Nanobody variants against the Actinomycetota UPF0235 protein F2811_03260

The starting design is a nanobody (VHH) that sits across two helical stretches and the adjoining loops of the UPF0235 protein F2811_03260 from Actinomycetota. Every structure and every effect on binding described here comes from computation, not experiment.

Target: MAEALIPVRLGPRSSSERVGEVREGRLVVKVSAPPVDGQANAALCVLLAKRLGVPKSRVSVRRGERSRDKLVAVDGLEQSVADFTLGFG

Starting design: EVQLVESGGGVVQPGGSLRLSCAASGFTISNFVLYWYRQAAGIERELIASISIDGITRYVDSVKGRFTISRDNSENTMYLQMNSLRAEDTGLYYCAALGFNEAHSNKFHHYWGQGTLVTVSS

Folding the sequences together gives this model.
Amino acid sequence: MAEALIPVRLGPRSSSERVGEVREGRLVVKVSAPPVDGQANAALCVLLAKRLGVPKSRVSVRRGERSRDKLVAVDGLEQSVADFTLGFG
Amino acid sequence: EVQLVESGGGVVQPGGSLRLSCAASGFTISNFVLYWYRQAAGIERELIASISIDGITRYVDSVKGRFTISRDNSENTMYLQMNSLRAEDTGLYYCAALGFNEAHSNKFHHYWGQGTLVTVSS
Repeated sequence: MAEALIPVRLGPRSSSERVGEVREGRLVVKVSAPPVDGQANAALCVLLAKRLGVPKSRVSVRRGERSRDKLVAVDGLEQSVADFTLGFG
Repeated sequence: EVQLVESGGGVVQPGGSLRLSCAASGFTISNFVLYWYRQAAGIERELIASISIDGITRYVDSVKGRFTISRDNSENTMYLQMNSLRAEDTGLYYCAALGFNEAHSNKFHHYWGQGTLVTVSS
């Protein structure tokens, strides 16, 4: 079973939400949700799911649940496809 | 039932242009990330362009600035505009669609076209 692992730098409390560019090996993602009770993590997963064309239920934070530097897992997606789509390269 | 059909390939001189089309039937492309691949003889298939559901495009460096991927969800069709073509662009061009449908076994649906041949020669 394929699984993509995406290193992310999360920016909570942003005035806008977006999936940004890769910087220093991490995808920069900005969410408006505060970093409280998993709200920022949930918003992150929604944004990535939309960009990658996968249901939100396939996207989860694997490591760094309480850190801005996270590893996000996408169940059922090949790493090379995720990397290309998100601009890792 | 489900098909992706490429068209628009042909023979063109270096520096020329072609526009490839990828028409989908049996599903709607609106919920799919779309891709173009190419394959030269004796070489593994290469992912060269993608367009996300929200319209974000990515390209391999060798085609950046020369190729443009686009989608028209109302026509259920994706396109690849190829400009400034070079001999090394010769190959079989495939479109692909990747998406999830939770109502359909919670699996990725990987749909591929049969390919359209592009030959760049003087």

Residues are numbered sequentially along each chain, not by an antibody scheme. In the binder's CDR1, Val33 rests on target Leu52, while Tyr35 lies against target Val81 and hydrogen-bonds to Thr85. Framework Leu47 and CDR2 Ser50 cover target Phe84. Also in CDR2, Ile53 meets target Gly53, Asp54 and Ile56 engage target Arg51, and Arg58 reaches target Glu21 and the Phe84–Gly87 segment. CDR3 residues Phe100, Asn106 and Phe108 face a patch formed by target Val54, Pro55, Arg58, Gly76 and Leu77.

1. N31V+I56L+R58Y+Y59W is predicted to bind far worse than the starting design. Binder Asn31 and Tyr59 only graze the target, whereas Ile56 leans on target Arg51 and binder Arg58 forms a salt bridge with target Glu21. Tyrosine cannot keep that charge pairing, but the variant has no reliable pose, so the cause stays open.

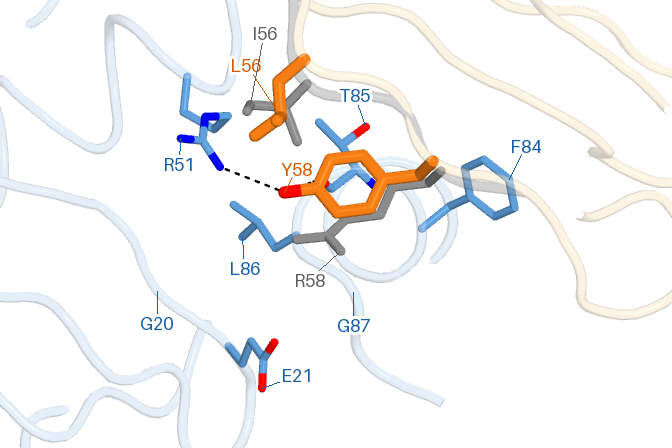
R58Y and I56L near target Glu21, Arg51 and Phe84, with old side chains in gray, new ones in orange and target residues in blue. Each close-up shows one of several predicted models, with close polar atoms joined by dashes; the text goes by what most predictions agree on, which may be fewer bonds.

2. R58Q is predicted to bind better and becomes the best design so far. Glutamine stays against target Phe84 and Thr85, giving up the Glu21 salt bridge and the hydrogen bonds to the Thr85 and Leu86 backbone. It also removes a positive charge from beside target Arg51. Relief of that repulsion plausibly outweighs the lost polar contacts.

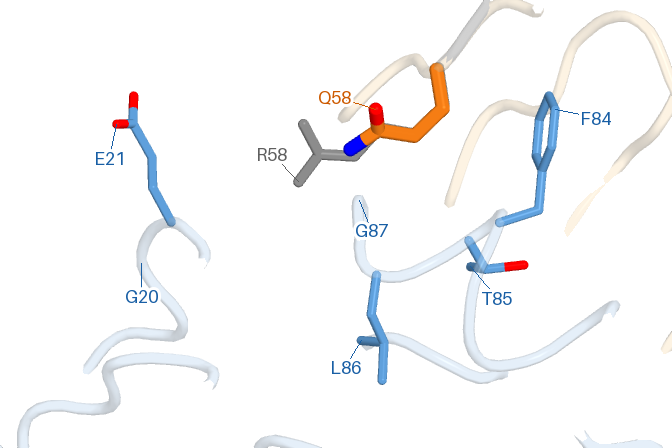
R58Q with target Glu21, Phe84, Thr85 and Leu86.

3. V33I+D54N, added to the R58Q design, is predicted to be very harmful. Isoleucine adds bulk where binder Val33 meets target Leu52, and asparagine removes the charge that pairs binder Asp54 with target Arg51. Both mutations look conservative, yet together they leave no dependable model of the complex. Either could be responsible.

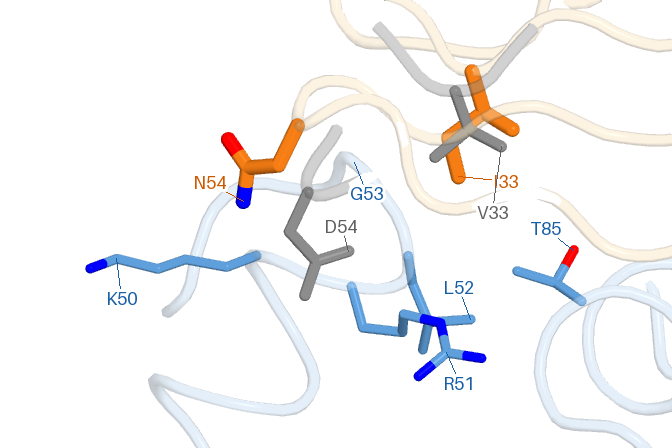
V33I and D54N beside target Arg51, Leu52 and Gly53.

4. With Y35Q+Q58Y+Y59W+L98V, the nanobody is predicted to bind far worse. The design removes the Tyr35 ring from target Val81 and Thr85, puts larger aromatics near target Phe84, and shortens the lightly engaged binder Leu98. Its placement on the target is uncertain, so the new contacts are unknown.

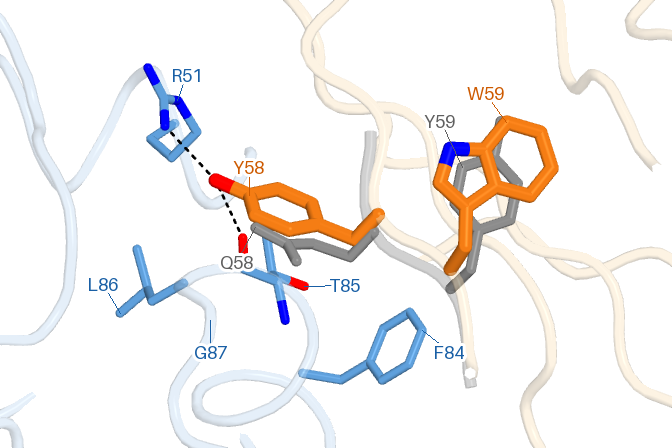
Q58Y and Y59W near target Arg51, Phe84 and Thr85.

5. V33A+I56Q+L98S+F100V is predicted to bind much worse than the best design so far. Binder Gln56 and Val100 keep their predecessors' contacts with target Arg51 and Pro55. Ala33, however, only brushes target Leu52, Ser98 withdraws from target Leu77 and Val81, and Tyr35 loses its hydrogen bond to target Thr85. Thinner nonpolar packing may explain the loss, despite new contacts from binder Ser52 and Phe108.

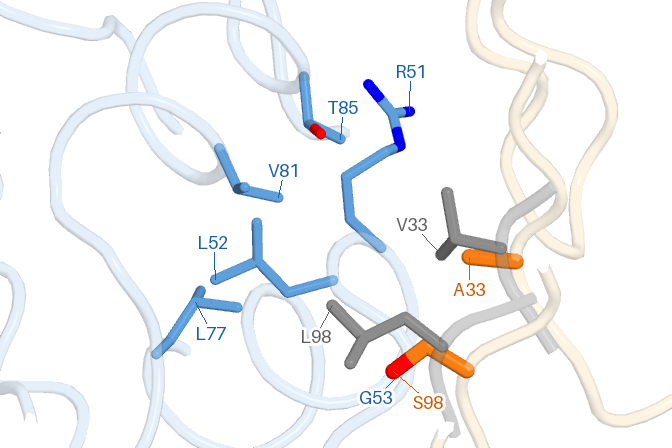
V33A and L98S with target Leu52, Leu77 and Val81.

6. S52T+F108L is predicted to be helpful, and both mutations are carried forward with R58Q. Binder Ser52 only skims target Arg51, whereas threonine, with its extra methyl group, packs against it. Leu108 keeps the phenylalanine's contact with target Val54 but not with Gly76. The gain could come from either site or from both.

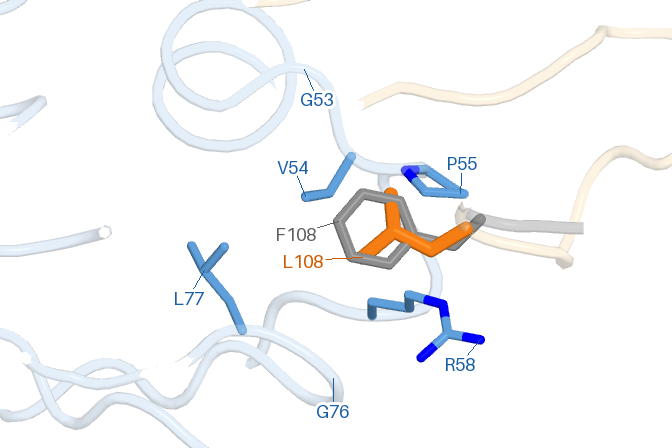
F108L among target Val54, Pro55 and Gly76.

7. V33S+Y35V+Y59L+L108F is predicted to bind far worse than design 6, now the best design so far. Serine offers target Leu52 less nonpolar surface than binder Val33 does, and valine cannot supply the Tyr35 hydrogen bond to target Thr85. No trustworthy pose emerges, and these effects cannot be separated from the change at peripheral binder Tyr59 or the return of Phe108.

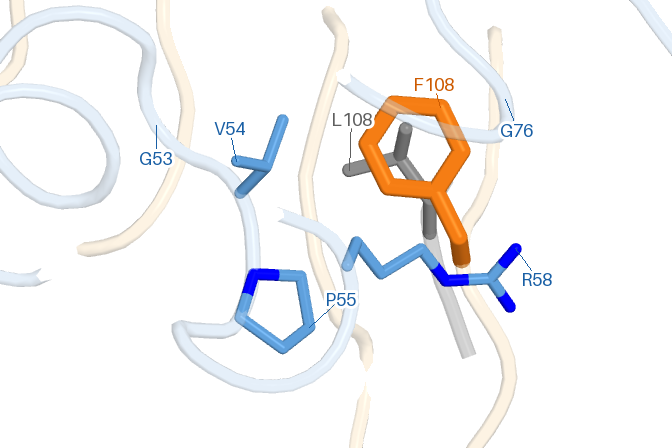
L108F near target Val54, Pro55 and Arg58.

8. L98W is predicted to be harmful. Tryptophan lies against target Leu77 just as binder Leu98 does, so the contacts do not explain the decline. One possibility is that the broad, rigid indole fits this space less comfortably than a smaller aliphatic side chain.

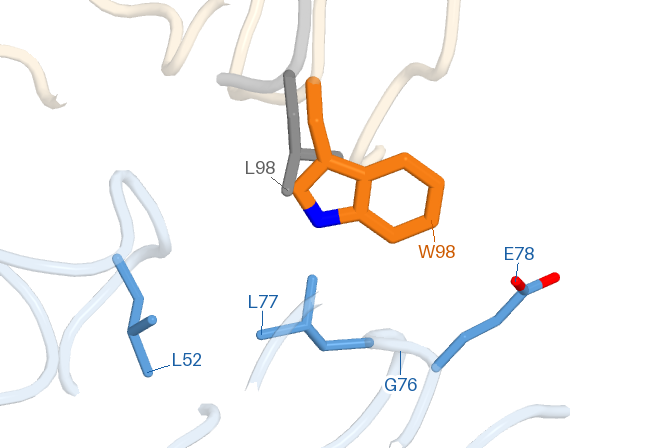
L98W beside target Leu52 and Leu77.

9. For V33T+D54S+S105G+L108F, binding is predicted to be far worse. Binder Ser54 loses the salt bridge to target Arg51, Thr33 hardly reaches target Leu52, and Gly105 gives up a faint touch on target Pro55. Phe108 adds contact with target Gly76 and Leu77 without rescuing the design. The losses at binder positions 33 and 54 are likely causes, though neither is isolated.

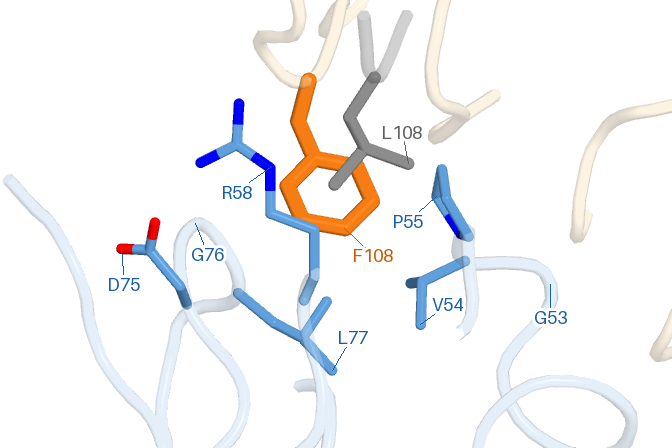
L108F with target Val54, Gly76 and Leu77.

10. Y35S+N106W is predicted to be strongly harmful. Binder Trp106 retains the hydrogen bond to target Arg58, which runs through the backbone and so can survive a change of side chain. Ser35 loses the tyrosine's packing against target Val81 and its hydrogen bond to Thr85. Serine has a hydroxyl but is probably too short to deliver it, and contacts gained by binder Val60, Phe100 and Leu108 do not compensate.

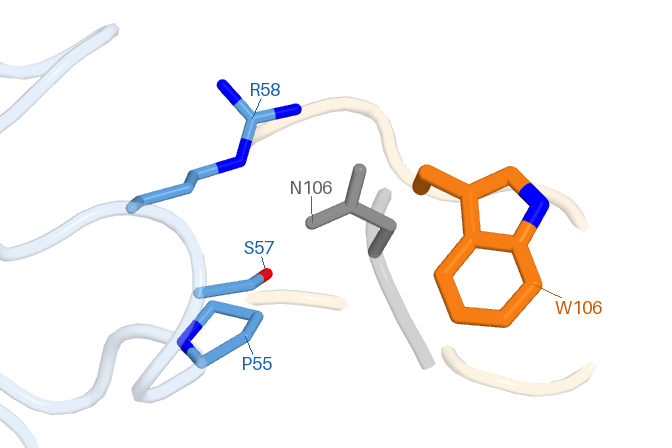
N106W near target Pro55, Ser57 and Arg58.

11. The design carrying V33E+T52V+I56F+F100Y is predicted to bind far worse. It places a charge where binder Val33 meets nonpolar target Leu52, alters the side chains resting on target Arg51, and adds a hydroxyl to the ring over target Gly53, Val54 and Pro55. Burying glutamate would be costly, but without a credible pose that remains conjecture.

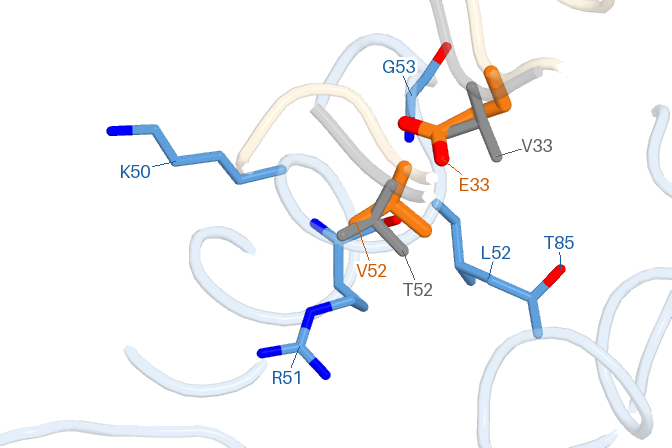
V33E and T52V beside target Arg51 and Leu52.

12. T52L+L108R is predicted to bind much worse. Leucine is bulkier than the threonine lying against target Arg51. Arginine replaces a nonpolar partner of target Val54 and could bring positive charge near target Arg58. Crowding and repulsion are both plausible, although the complex is too uncertain to show either.

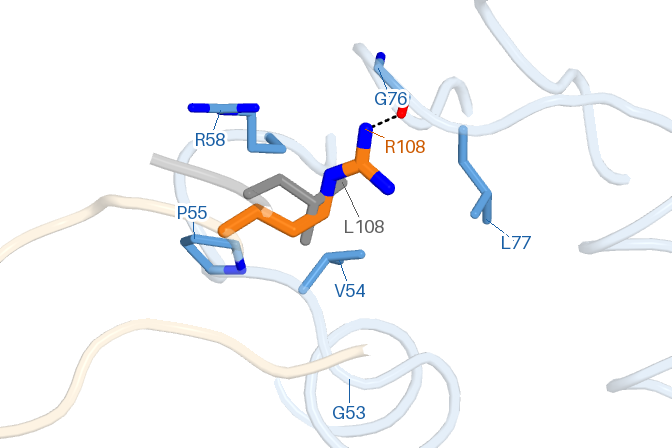
L108R with target Val54, Pro55 and Arg58.

13. L98P is predicted to bind worse than the best design so far. Proline makes no lasting contact with the target, and binder Leu108 takes over the packing against target Leu77. Proline also restricts the backbone and lacks an amide hydrogen, which may disturb the base of CDR3.

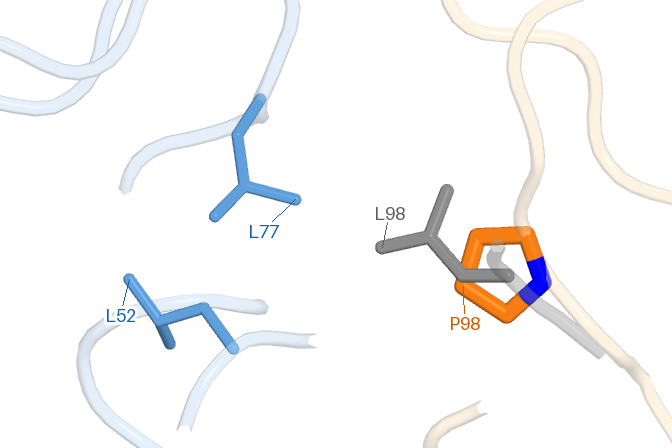
L98P near target Leu52 and Leu77.

14. L98D is predicted to be very harmful. Aspartate only grazes target Leu77 and Val81, and binder Tyr35 loses its hydrogen bond to target Thr85. The penalty exceeds that of tryptophan or proline, suggesting that a charge in this nonpolar setting is costly to strip of water and unsettles neighbouring contacts.

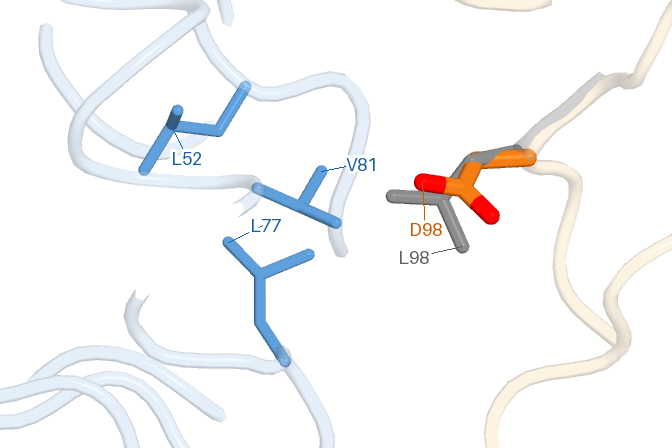
L98D among target Leu52, Leu77 and Val81.

15. Y59V+L108F is predicted to bind worse. Binder position 59 still only brushes target Phe84, and position 108 still rests on target Val54, so the contacts offer no explanation. The result agrees with design 6 in suggesting a preference for leucine over phenylalanine, but neither design tests that exchange alone.

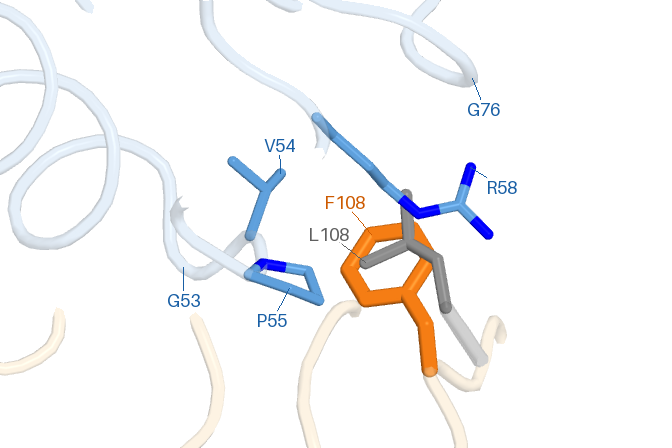
L108F beside target Val54, Pro55 and Gly76.

16. With T52I+Q58W+S105M+L108Q, predicted binding is far worse. The mutations enlarge binder side chains facing target Arg51, Phe84 and Pro55, and make the partner of target Val54 polar. The variant cannot be placed with confidence, leaving excess bulk and lost nonpolar contact as possible causes.

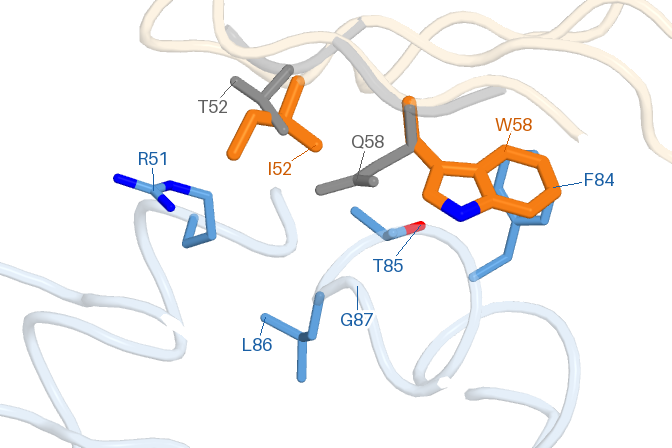
Q58W and T52I, laid onto the earlier design's pose, near target Arg51, Phe84 and Thr85.

17. K107A is predicted to be harmless, leaving binding about the same, and is not carried forward. Binder Lys107 only skims target Arg58, and alanine has no persistent contact, so this side chain appears to contribute little. Binder Leu98 also loses its packing against target Leu77, at no evident cost.

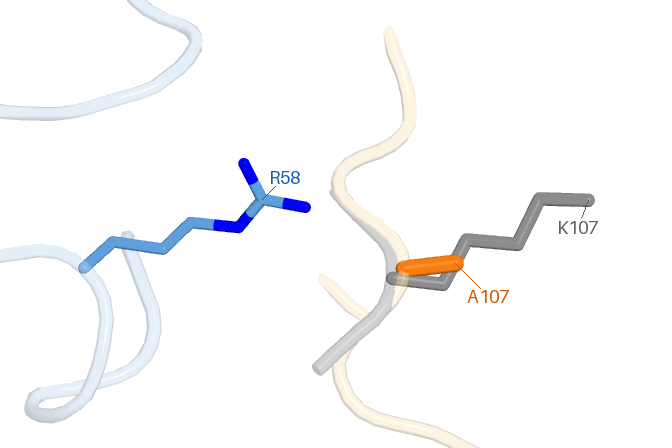
K107A beside target Arg58.

18. V33Q+L98Y is predicted to bind far worse. Binder Gln33 keeps contact with target Leu52, extends to Gly53 and hydrogen-bonds to the Arg51 backbone, while Tyr98 stays on target Leu77. These contacts do not account for the result. An aromatic at binder position 98 may fit poorly, as with L98W, and the new hydrogen bond may not repay the burial of a polar amide.

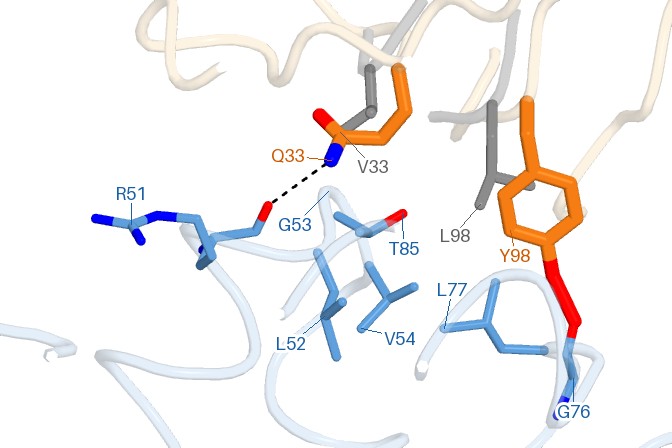
V33Q and L98Y with target Arg51, Leu52, Gly53 and Leu77.

19. T28S+L98V+F100T+S105P is predicted to bind better and replaces design 6 as the best design so far. The mutated residues themselves touch less of the target: Val98 only grazes Gly53 and Leu77, and Thr100 keeps Pro55 but releases Gly53 and Val54. Binder Ser28 stays out of contact, and Pro105 remains marginal. Elsewhere, binder Leu108 gains packing against target Pro55 and Arg58, and His110 hydrogen-bonds to the backbone of target Gly76. Smaller side chains and a stiffening proline may let CDR3 settle differently, though no mutation can be credited alone.

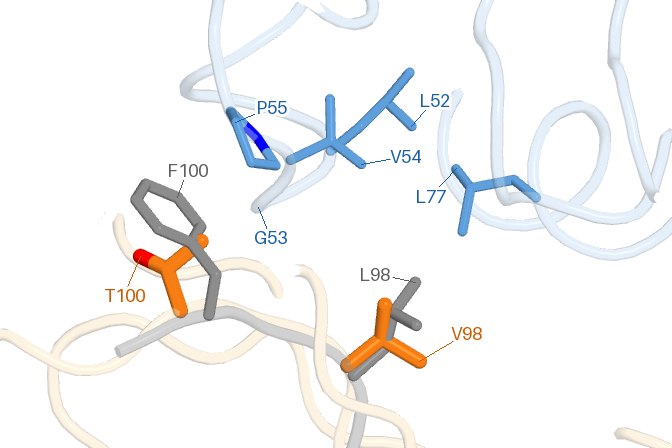
F100T and L98V near target Gly53, Val54, Pro55 and Leu77.

Design 19 is the best overall. It carries T28S+S52T+R58Q+L98V+F100T+S105P+F108L, has a confidently modelled interface, and is predicted to bind far better than the starting design.

Final design: EVQLVESGGGVVQPGGSLRLSCAASGFSISNFVLYWYRQAAGIERELIASITIDGITQYVDSVKGRFTISRDNSENTMYLQMNSLRAEDTGLYYCAAVGTNEAHPNKLHHYWGQGTLVTVSS

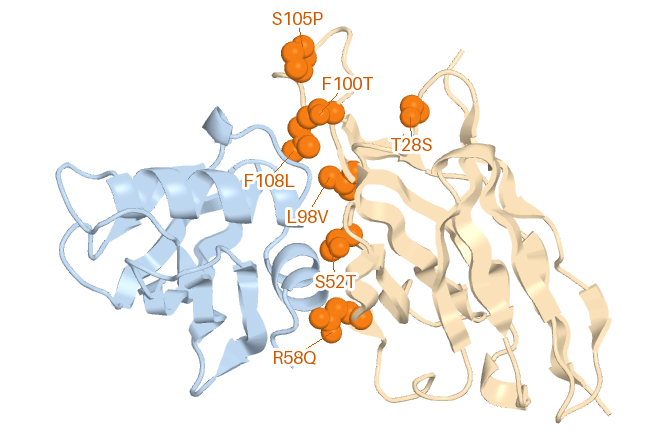
The final complex, with the target in pale blue, the binder in pale orange and side chains that differ from the start as orange spheres.

Against this target, the predictions favor a small nonpolar residue, Val33, on target Leu52, and an aromatic with a hydroxyl, Tyr35, that covers target Val81 while hydrogen-bonding to Thr85. Target Arg51 is best met by an acidic Asp54 and a compact Thr52. Binder Leu47 and Ser50 cover target Phe84 together with position 58, where neutral glutamine is preferred to arginine. Every design that alters binder Val33, Tyr35 or Asp54 is predicted to bind far worse, although each also carries other mutations.

In CDR3, the predictions favor modest side chains: leucine or valine at position 98, Thr100 on target Pro55 in the final combination, and Leu108 across target Val54, Pro55, Arg58 and Gly76, with His110 hydrogen-bonding to the Gly76 backbone. They argue against positive charge beside target Arg51 and against aspartate, proline or a large aromatic at binder position 98. Less directly, they also disfavor bulky residues at binder positions 52 and 58 and polar ones at 33 and 108.